Recognition of HisIE by a nanobody

The target was HisIE, a bifunctional bacterial enzyme of histidine biosynthesis, possibly represented here by a single domain. The site combined helix, strand and loop surfaces, with acidic side chains among hydrophobic ones.

Target sequence: MTTENKIASDIKLDFSKLNGLVPAVLQHAETKEVLMVGFMDEEAWEQTVETGLVTLFRRTLGRVQVKGEEDGKFVNVRRIVVDCDVDTVLLEVVPESPVCHYGYQSCFIKEILPKK

Starting nanobody sequence: EVQLLESGGGEVQPGGSLRLSCAASGFTSKNYLMSWYRQAPGKQREWVSTIPNPRYIFYAESVKGRFTISRDNAKNTLYLQMSSLRAEDTAVYYCAKKDRFGFLGTVDGEEKEYWGQGTLVTVKP

Predicted starting complex, target first:
């Protein structure tokens, strides 16, 4: 099945399912490692599309924040993919520095093994 | 050939003002992330400001309210208006072009940064 490429301004995300938010998965564009999951409201989505810089809605702060804004180590978006329900976005990124607040390359660091 | 040429540096008294310019050639600067950085003697290069487009402009906390970044697309020139200058602002100031990976991508897929040679700003003690 051929994936149709669309300009981001043509896409209407469904913010209704999560109280005005959509999940945003950050994945390394080259290694394909999942780095973190954040959330976007409409403002964060519009700003991400317009700037090419990862911009998230910070639920603990109640506001939009550009990732890396405090030291200029922004996270550039290489590619955006929207899921089939248009309610989740995948951001393929090439970060210049670790994306995790604690300095890890990925926030997914605590492995839980399934039971036998 | 991509070139960035900074100018406008000089000596100034504390509280004074300067306007730095960065003349860009070999590319259309409005299509790229353009930034100012600075490097004081014996210190690491420090981010000052970034202008992805005129609607979204970002500043380091140390310069907010005192510095204004702007771009004149007709002249392909980036500016940094500096006011209320302090001794701590003494540095060589660099403009920088970073490839934009977002929705435009790069044809060769390489991330490349271009830097000017810098212009010295000295704020007298």
């Amino acid at each position: 099945m051929t994936t149709e490429n669309k300009i981001a301004s043509d896409i209407k995300l469904d913010f209704s399912k999560l109280n005005g938010l959509v999940p945003a998965v950050l994945q390394h564009a080259e290694t394909k490692e999942v780095l973190m999951v954040g959330f976007m409201d409409e403002e964060a989505w519009e700003q991400t599309v317009e700037t090419g810089l990862v911009t998230l809605f910070r639920r603990t702060l109640g506001r939009v924040q550009v990732k890396g804004e405090e030291d200029g180590k922004f996270v550039n978006v290489r590619r955006i993919v929207v899921d089939c329900d248009v309610d989740t976005v995948l951001l393929e990124v090439v970060p210049e520095s670790p994306v995790c607040h604690y300095g890890y390359q990925s926030c997914f660091i605590k492995e839980i093994l399934p039971k036998k | 050939e991509v070139q960035l040429l900074e100018s406008g540096g000089g000596e100034v008294q504390p509280g004074g003002s300067l306007r730095l310019s960065c003349a860009a050639s070999g590319f259309t600067s409005k299509n790229y992330l353009m930034s100012w950085y600075r490097q004081a003697p014996g210190k690491q290069r420090e981010w000052v400001s970034t202008i992805p487009n005129p609607r979204y402009i970002f500043y380091a906390e140390s310069v907010k309210g005192r510095f204004t970044i702007s771009r004149d697309n007709a002249k392909n020139t980036l500016y940094l208006q500096m006011s209320s200058l302090r001794a701590e602002d003494t540095a060589v100031y660099y403009c920088a072009k970073k490839d934009r990976f977002g929705f435009l991508g790069t044809v060769d897929g390489e991330e490349k940064e271009y830097w000017g040679q810098g212009t010295l700003v000295t704020v007298k003690p």

All structures and outcomes were computed predictions rather than experimental measurements. Residues are numbered sequentially along each chain, not by an antibody scheme.

The 125-residue nanobody initially laid its second binding loop, CDR2, against target Q47, E50, T51, V66 and F74. Framework W47 met the target loop around G72, while F103 in CDR3 reached target A8, V49 and I80. Each mutant was made from, and compared with, the template, meaning the best nanobody so far.

1. F58V+R100H was predicted to destabilize the complex severely. Binder F58 had rested against target V66 and F74, whereas R100 in CDR3 had no steady partner. Valine may have been too short to cover that hydrophobic patch, although the mutant gave no reliable structure to inspect.

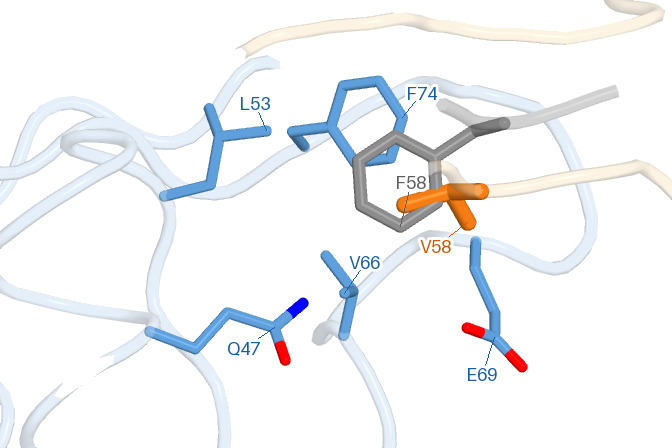
F58V near target V66 and F74, with the old side chain gray, the new one orange and target residues blue. Here and below, any dashes link polar atoms that lie close in one sampled model; the text goes by what most predictions agree on, which may be fewer bonds.

2. With K98R+D108S, predicted binding was much stronger, and this mutant became the template. In CDR3, K98 had only grazed target E96, but arginine formed a salt bridge with it; position 108 made no steady contact before or after. Binder F103 also gained a backbone hydrogen bond to target R78, and binder L104 settled against target T51 and G52. Arginine's longer reach plausibly helped seat the loop, though neither mutation was tested alone.

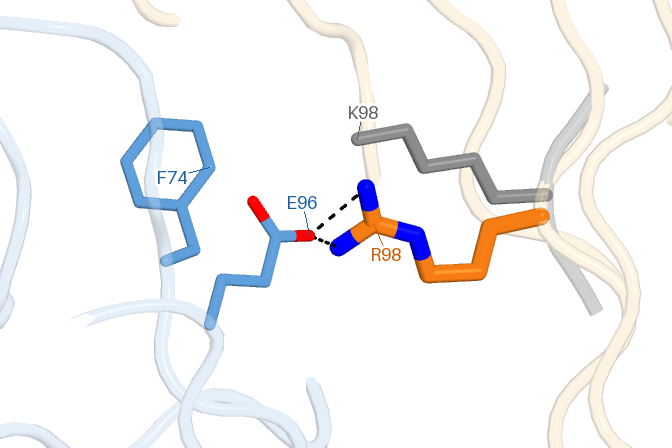
K98R beside target F74 and E96.

3. N53L+R100F was predicted to impair binding greatly. Binder N53 had hydrogen-bonded to the backbone of target E50, which a leucine side chain cannot do; leucine instead lay against target E50 and T51. Binder F100 touched target N76, as arginine had. Losing the polar contact or the positive charge may have outweighed a new hydrogen bond from binder Y56 to target E50.

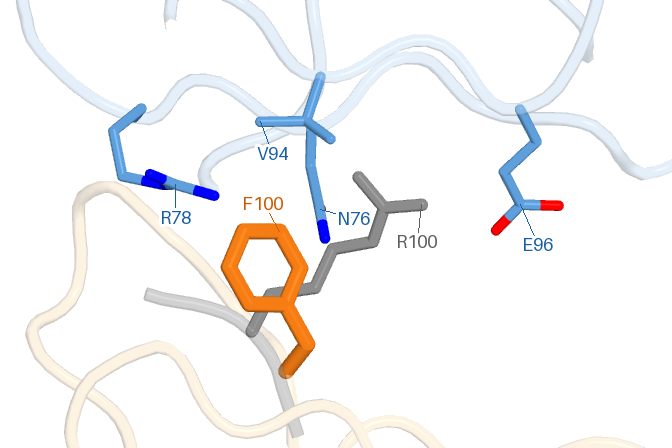
R100F with target N76, R78, V94 and E96.

4. Predicted binding was far weaker for R55Y+R100F, which could not be placed reliably on the target. Binder R55 had formed a salt bridge with target E50, and binder R100 had contacted target N76. Exchanging two cations for neutral rings probably suited this acidic surface poorly.

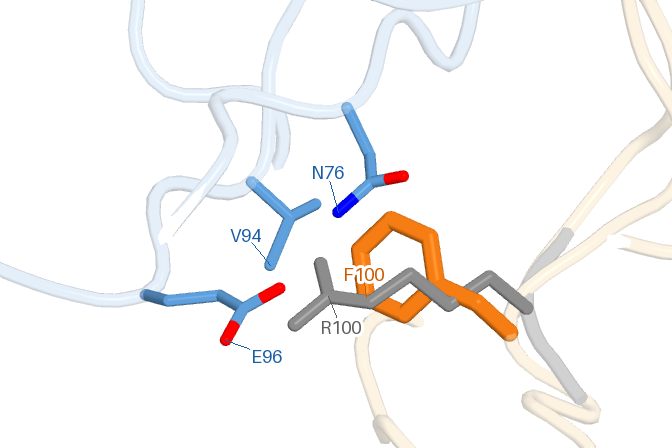
R100F near target N76, V94 and E96.

5. R100Q+E111D left predicted binding essentially unchanged, so the template was retained. Glutamine hydrogen-bonded to target N76, where arginine had packed, and the shorter aspartate lost a marginal contact with target V94. Binder E113 also no longer lay close to the like-charged target E96. A charge at binder position 100 thus appeared dispensable.

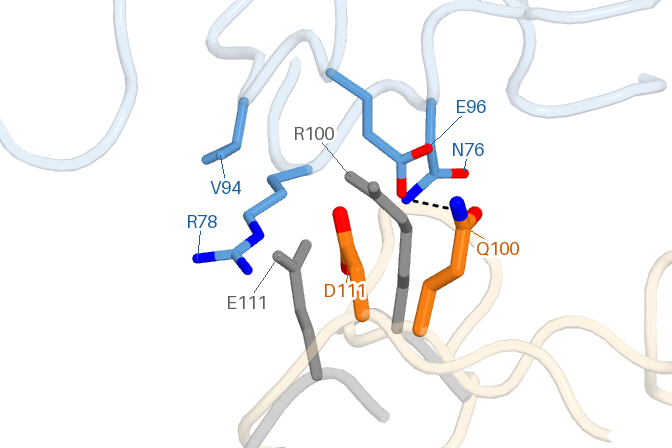
R100Q+E111D among target N76, R78, V94 and E96.

6. For G102T+F103E, predicted binding was sharply reduced. Binder F103 had nestled against target V49, V77 and I80, pairing its backbone with those of target V77 and R78, while binder G102 had brushed R78. Neither replacement held a steady contact, and binder L104 left target T51 and G52. A carboxylate was presumably unwelcome in this hydrophobic patch, and threonine may also have strained the loop.

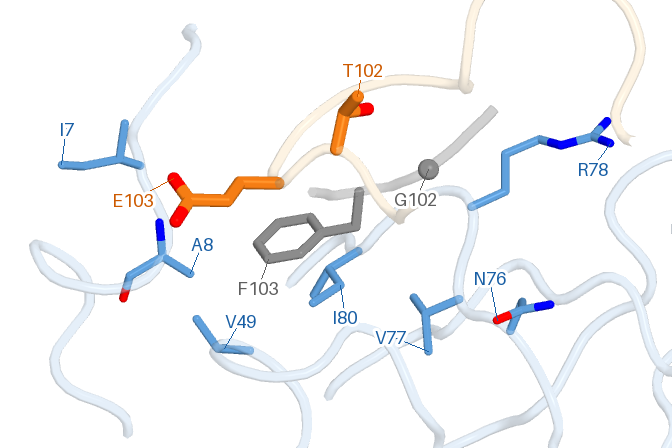
G102T+F103E with target V49, V77, R78 and I80.

7. Y56L+E111I was predicted to destabilize the complex. Binder Y56 had spanned target Q47, E50 and T51, but the smaller leucine reached only Q47, and binder N53 lost its hydrogen bond to the target backbone. New packing of binder I111 on target N76, and of binder F58 on target E69, apparently did not compensate.

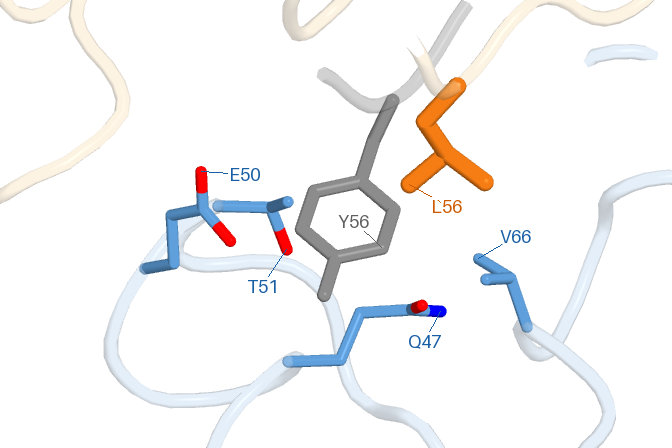
Y56L beside target Q47, E50, T51 and V66.

8. R98L+G102E made predicted binding much weaker, with no dependable bound structure. Leucine could not reproduce the salt bridge from binder R98 to target E96. Glutamate added bulk where glycine had skirted target R78, so either change could have unseated CDR3.

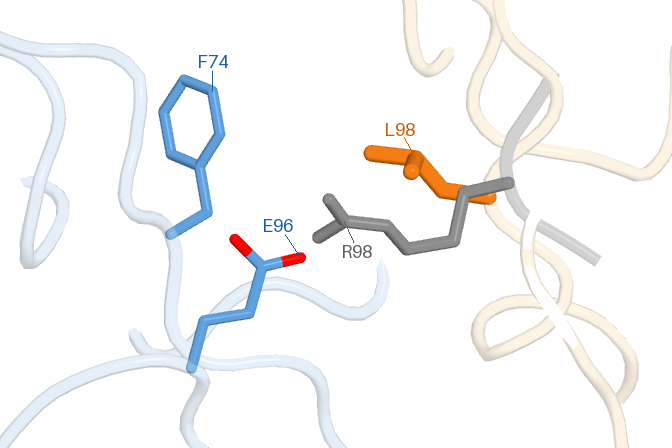
R98L near target F74 and E96.

9. L33Y+Y56L was predicted to impair binding severely, leaving the nanobody's placement uncertain. In CDR1, L33 had contacted target L53, and tyrosine may have crowded that spot. The second mutation again removed the ring covering target Q47, E50 and T51.

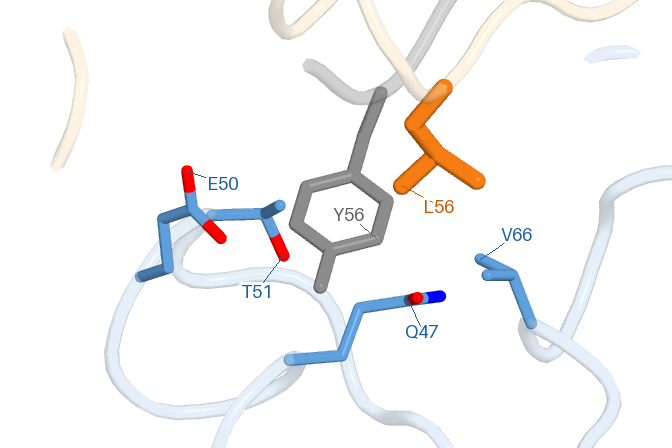
Y56L with target Q47, E50, T51 and V66.

10. Predicted binding was about the same with R100K+E111D, which was not carried forward. Lysine leaned on target V94 instead of N76, aspartate lost the faint contact with V94, and binder F101 parted from target R78. These contacts seemed interchangeable at little cost.

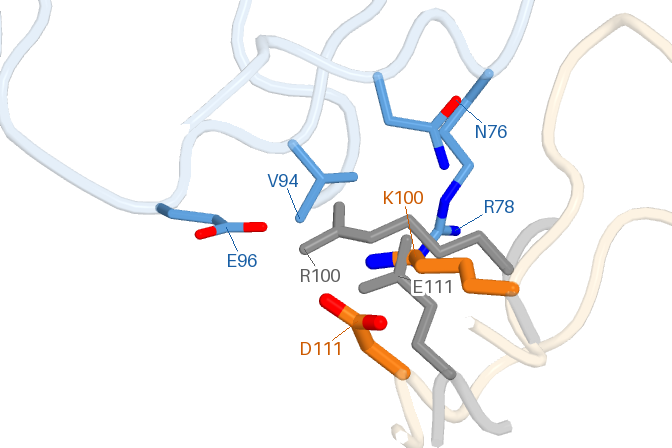
R100K+E111D among target N76, R78, V94 and E96.

11. T50K+N53Y was predicted to destabilize the complex greatly, and no trustworthy arrangement emerged. Binder T50 had sat against target F74, where a long, charged lysine probably fitted poorly. Tyrosine was also unlikely to preserve the hydrogen bond from the compact binder N53 to the backbone of target E50.

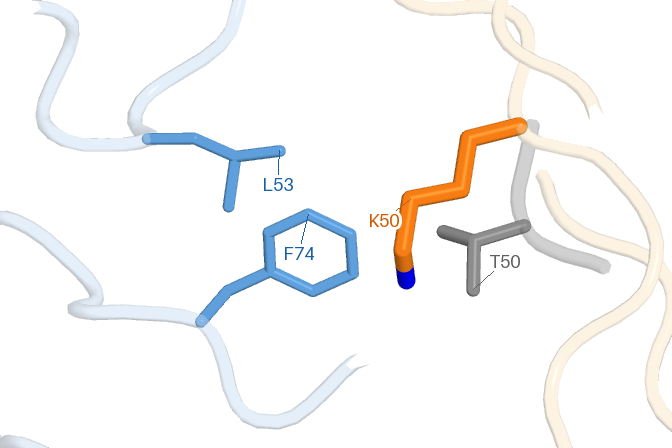
T50K beside target L53 and F74.

12. With R55L+E113H, predicted binding was greatly reduced and the bound geometry was uncertain. Histidine removed a negative charge near target E96, which in principle should ease repulsion. Leucine, however, could not form a salt bridge to target E50, and that loss was the likelier cause.

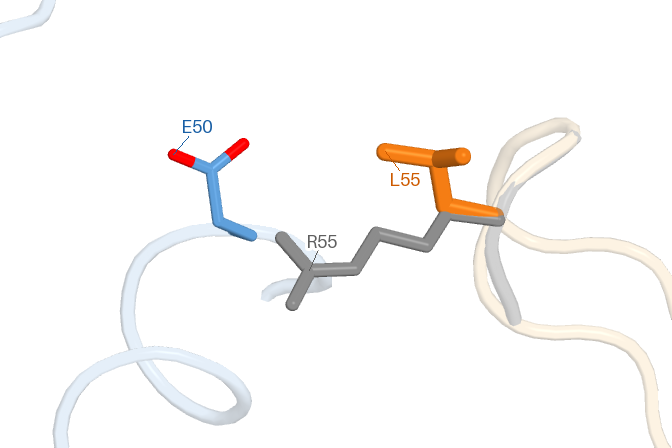
R55L beside target E50.

13. R100F+F103G was predicted to impair binding heavily, and the nanobody shifted on the target. Binder F100 only skimmed target T51, V77 and R78, while glycine kept none of the contacts of binder F103, and neighboring L104 lost its packing. As in mutant 6, the ring at position 103 appeared to have anchored the loop.

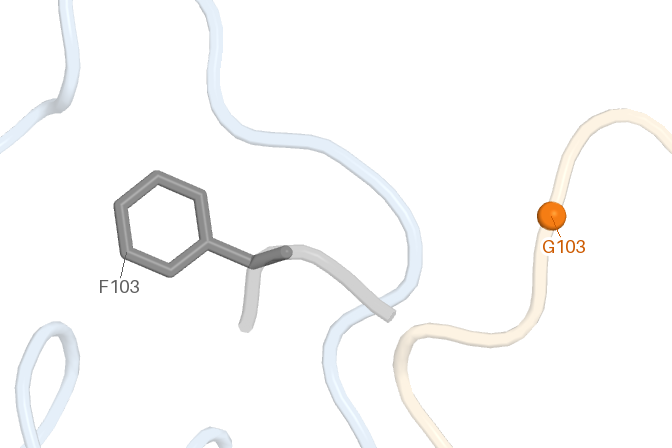
F103G, with the old binder superimposed on the new pose and no target residue near enough to draw.

14. Predicted binding was far weaker for T50W+N53H, which found no convincing placement. Tryptophan may have been too large for threonine's space against target F74, and histidine may have lacked asparagine's geometry for bonding to the backbone of target E50.

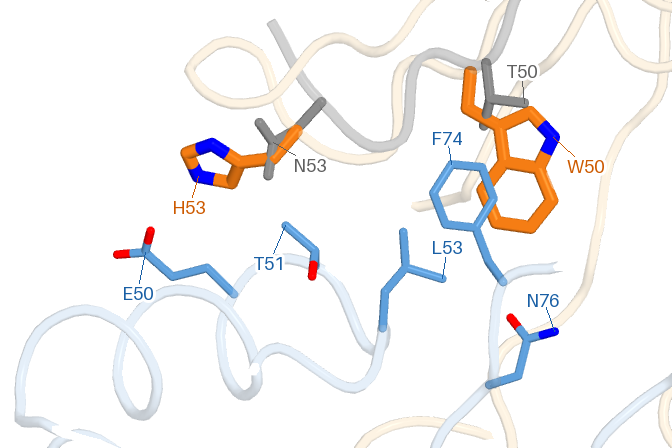
T50W+N53H with target E50, T51, L53 and F74.

15. G102I+E111D was predicted to destabilize the complex strongly. Isoleucine made only glancing contacts with target V77 and R78, while binder F103 lost its packing on target V49 and V77 and its backbone bond to R78. Aspartate again withdrew from target V94, but that had been tolerated in mutants 5 and 10. The more probable cause was replacing flexible glycine with a branched residue, as also occurred in mutant 6.

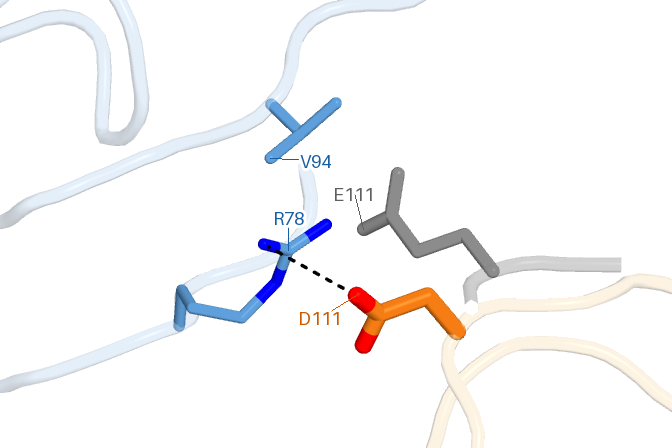
E111D near target R78 and V94.

16. F58Y+F101S was predicted to improve binding and became the template. Tyrosine preserved the ring's contacts with target V66 and F74 and added a hydrogen bond to target Q47. Serine gave up phenylalanine's packing on target R78 for a backbone hydrogen bond with target N76, and binder L33 lost contact with target L53. Either new hydrogen bond could have contributed to the gain.

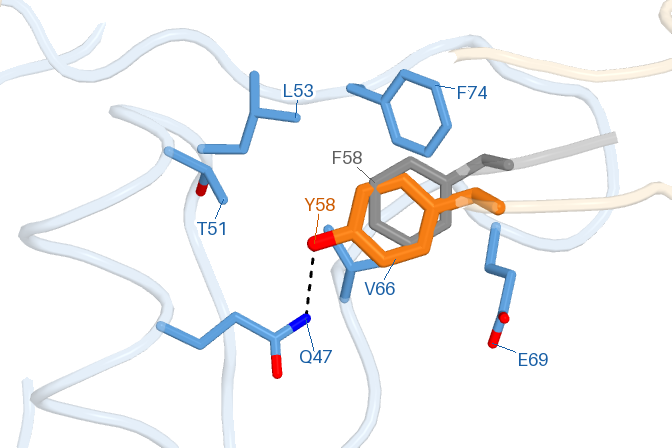
F58Y with target Q47, V66, E69 and F74.

The best design overall carried F58Y+K98R+F101S+D108S. Its interface was modelled with confidence, and its predicted binding was much stronger than that of the starting nanobody.

Final nanobody sequence: EVQLLESGGGEVQPGGSLRLSCAASGFTSKNYLMSWYRQAPGKQREWVSTIPNPRYIYYAESVKGRFTISRDNAKNTLYLQMSSLRAEDTAVYYCAKRDRSGFLGTVSGEEKEYWGQGTLVTVKP

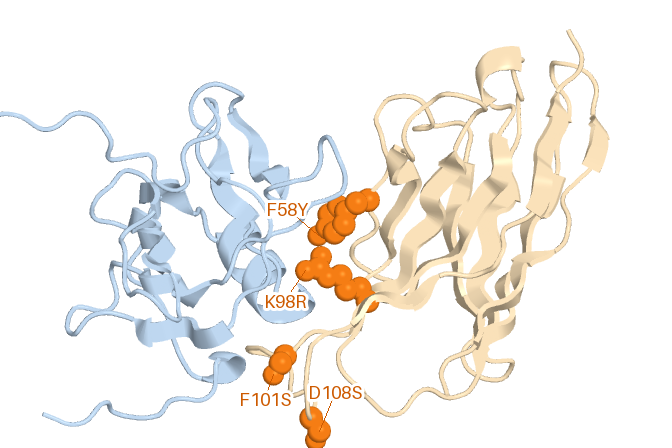
The final complex, with the target pale blue, the binder pale orange and side chains differing from the start as orange spheres.

Because mutations came in pairs, the preferences of individual positions remained inferences. The predictions favored aromatic binder residues on three target surfaces: F103 on V49, V77 and I80; Y56 on Q47, E50 and T51; and Y58 on V66 and F74, with a hydrogen bond to Q47. Binder W47 and L104 added packing but were never varied. The favored polar contacts were salt bridges from binder R55 to target E46 and E50 and from binder R98 to target E96, together with the hydrogen bond from binder N53 to the target backbone.

Elsewhere in the binder, the predictions favored a small threonine at 50, glycine at 102 and a long polar side chain at 100, and they accommodated serine at 101 and 108. They disfavored mutants that removed the ring at 56, 58 or 103, neutralized the arginine at 55 or 98, replaced N53, or added bulk at 50 or 102.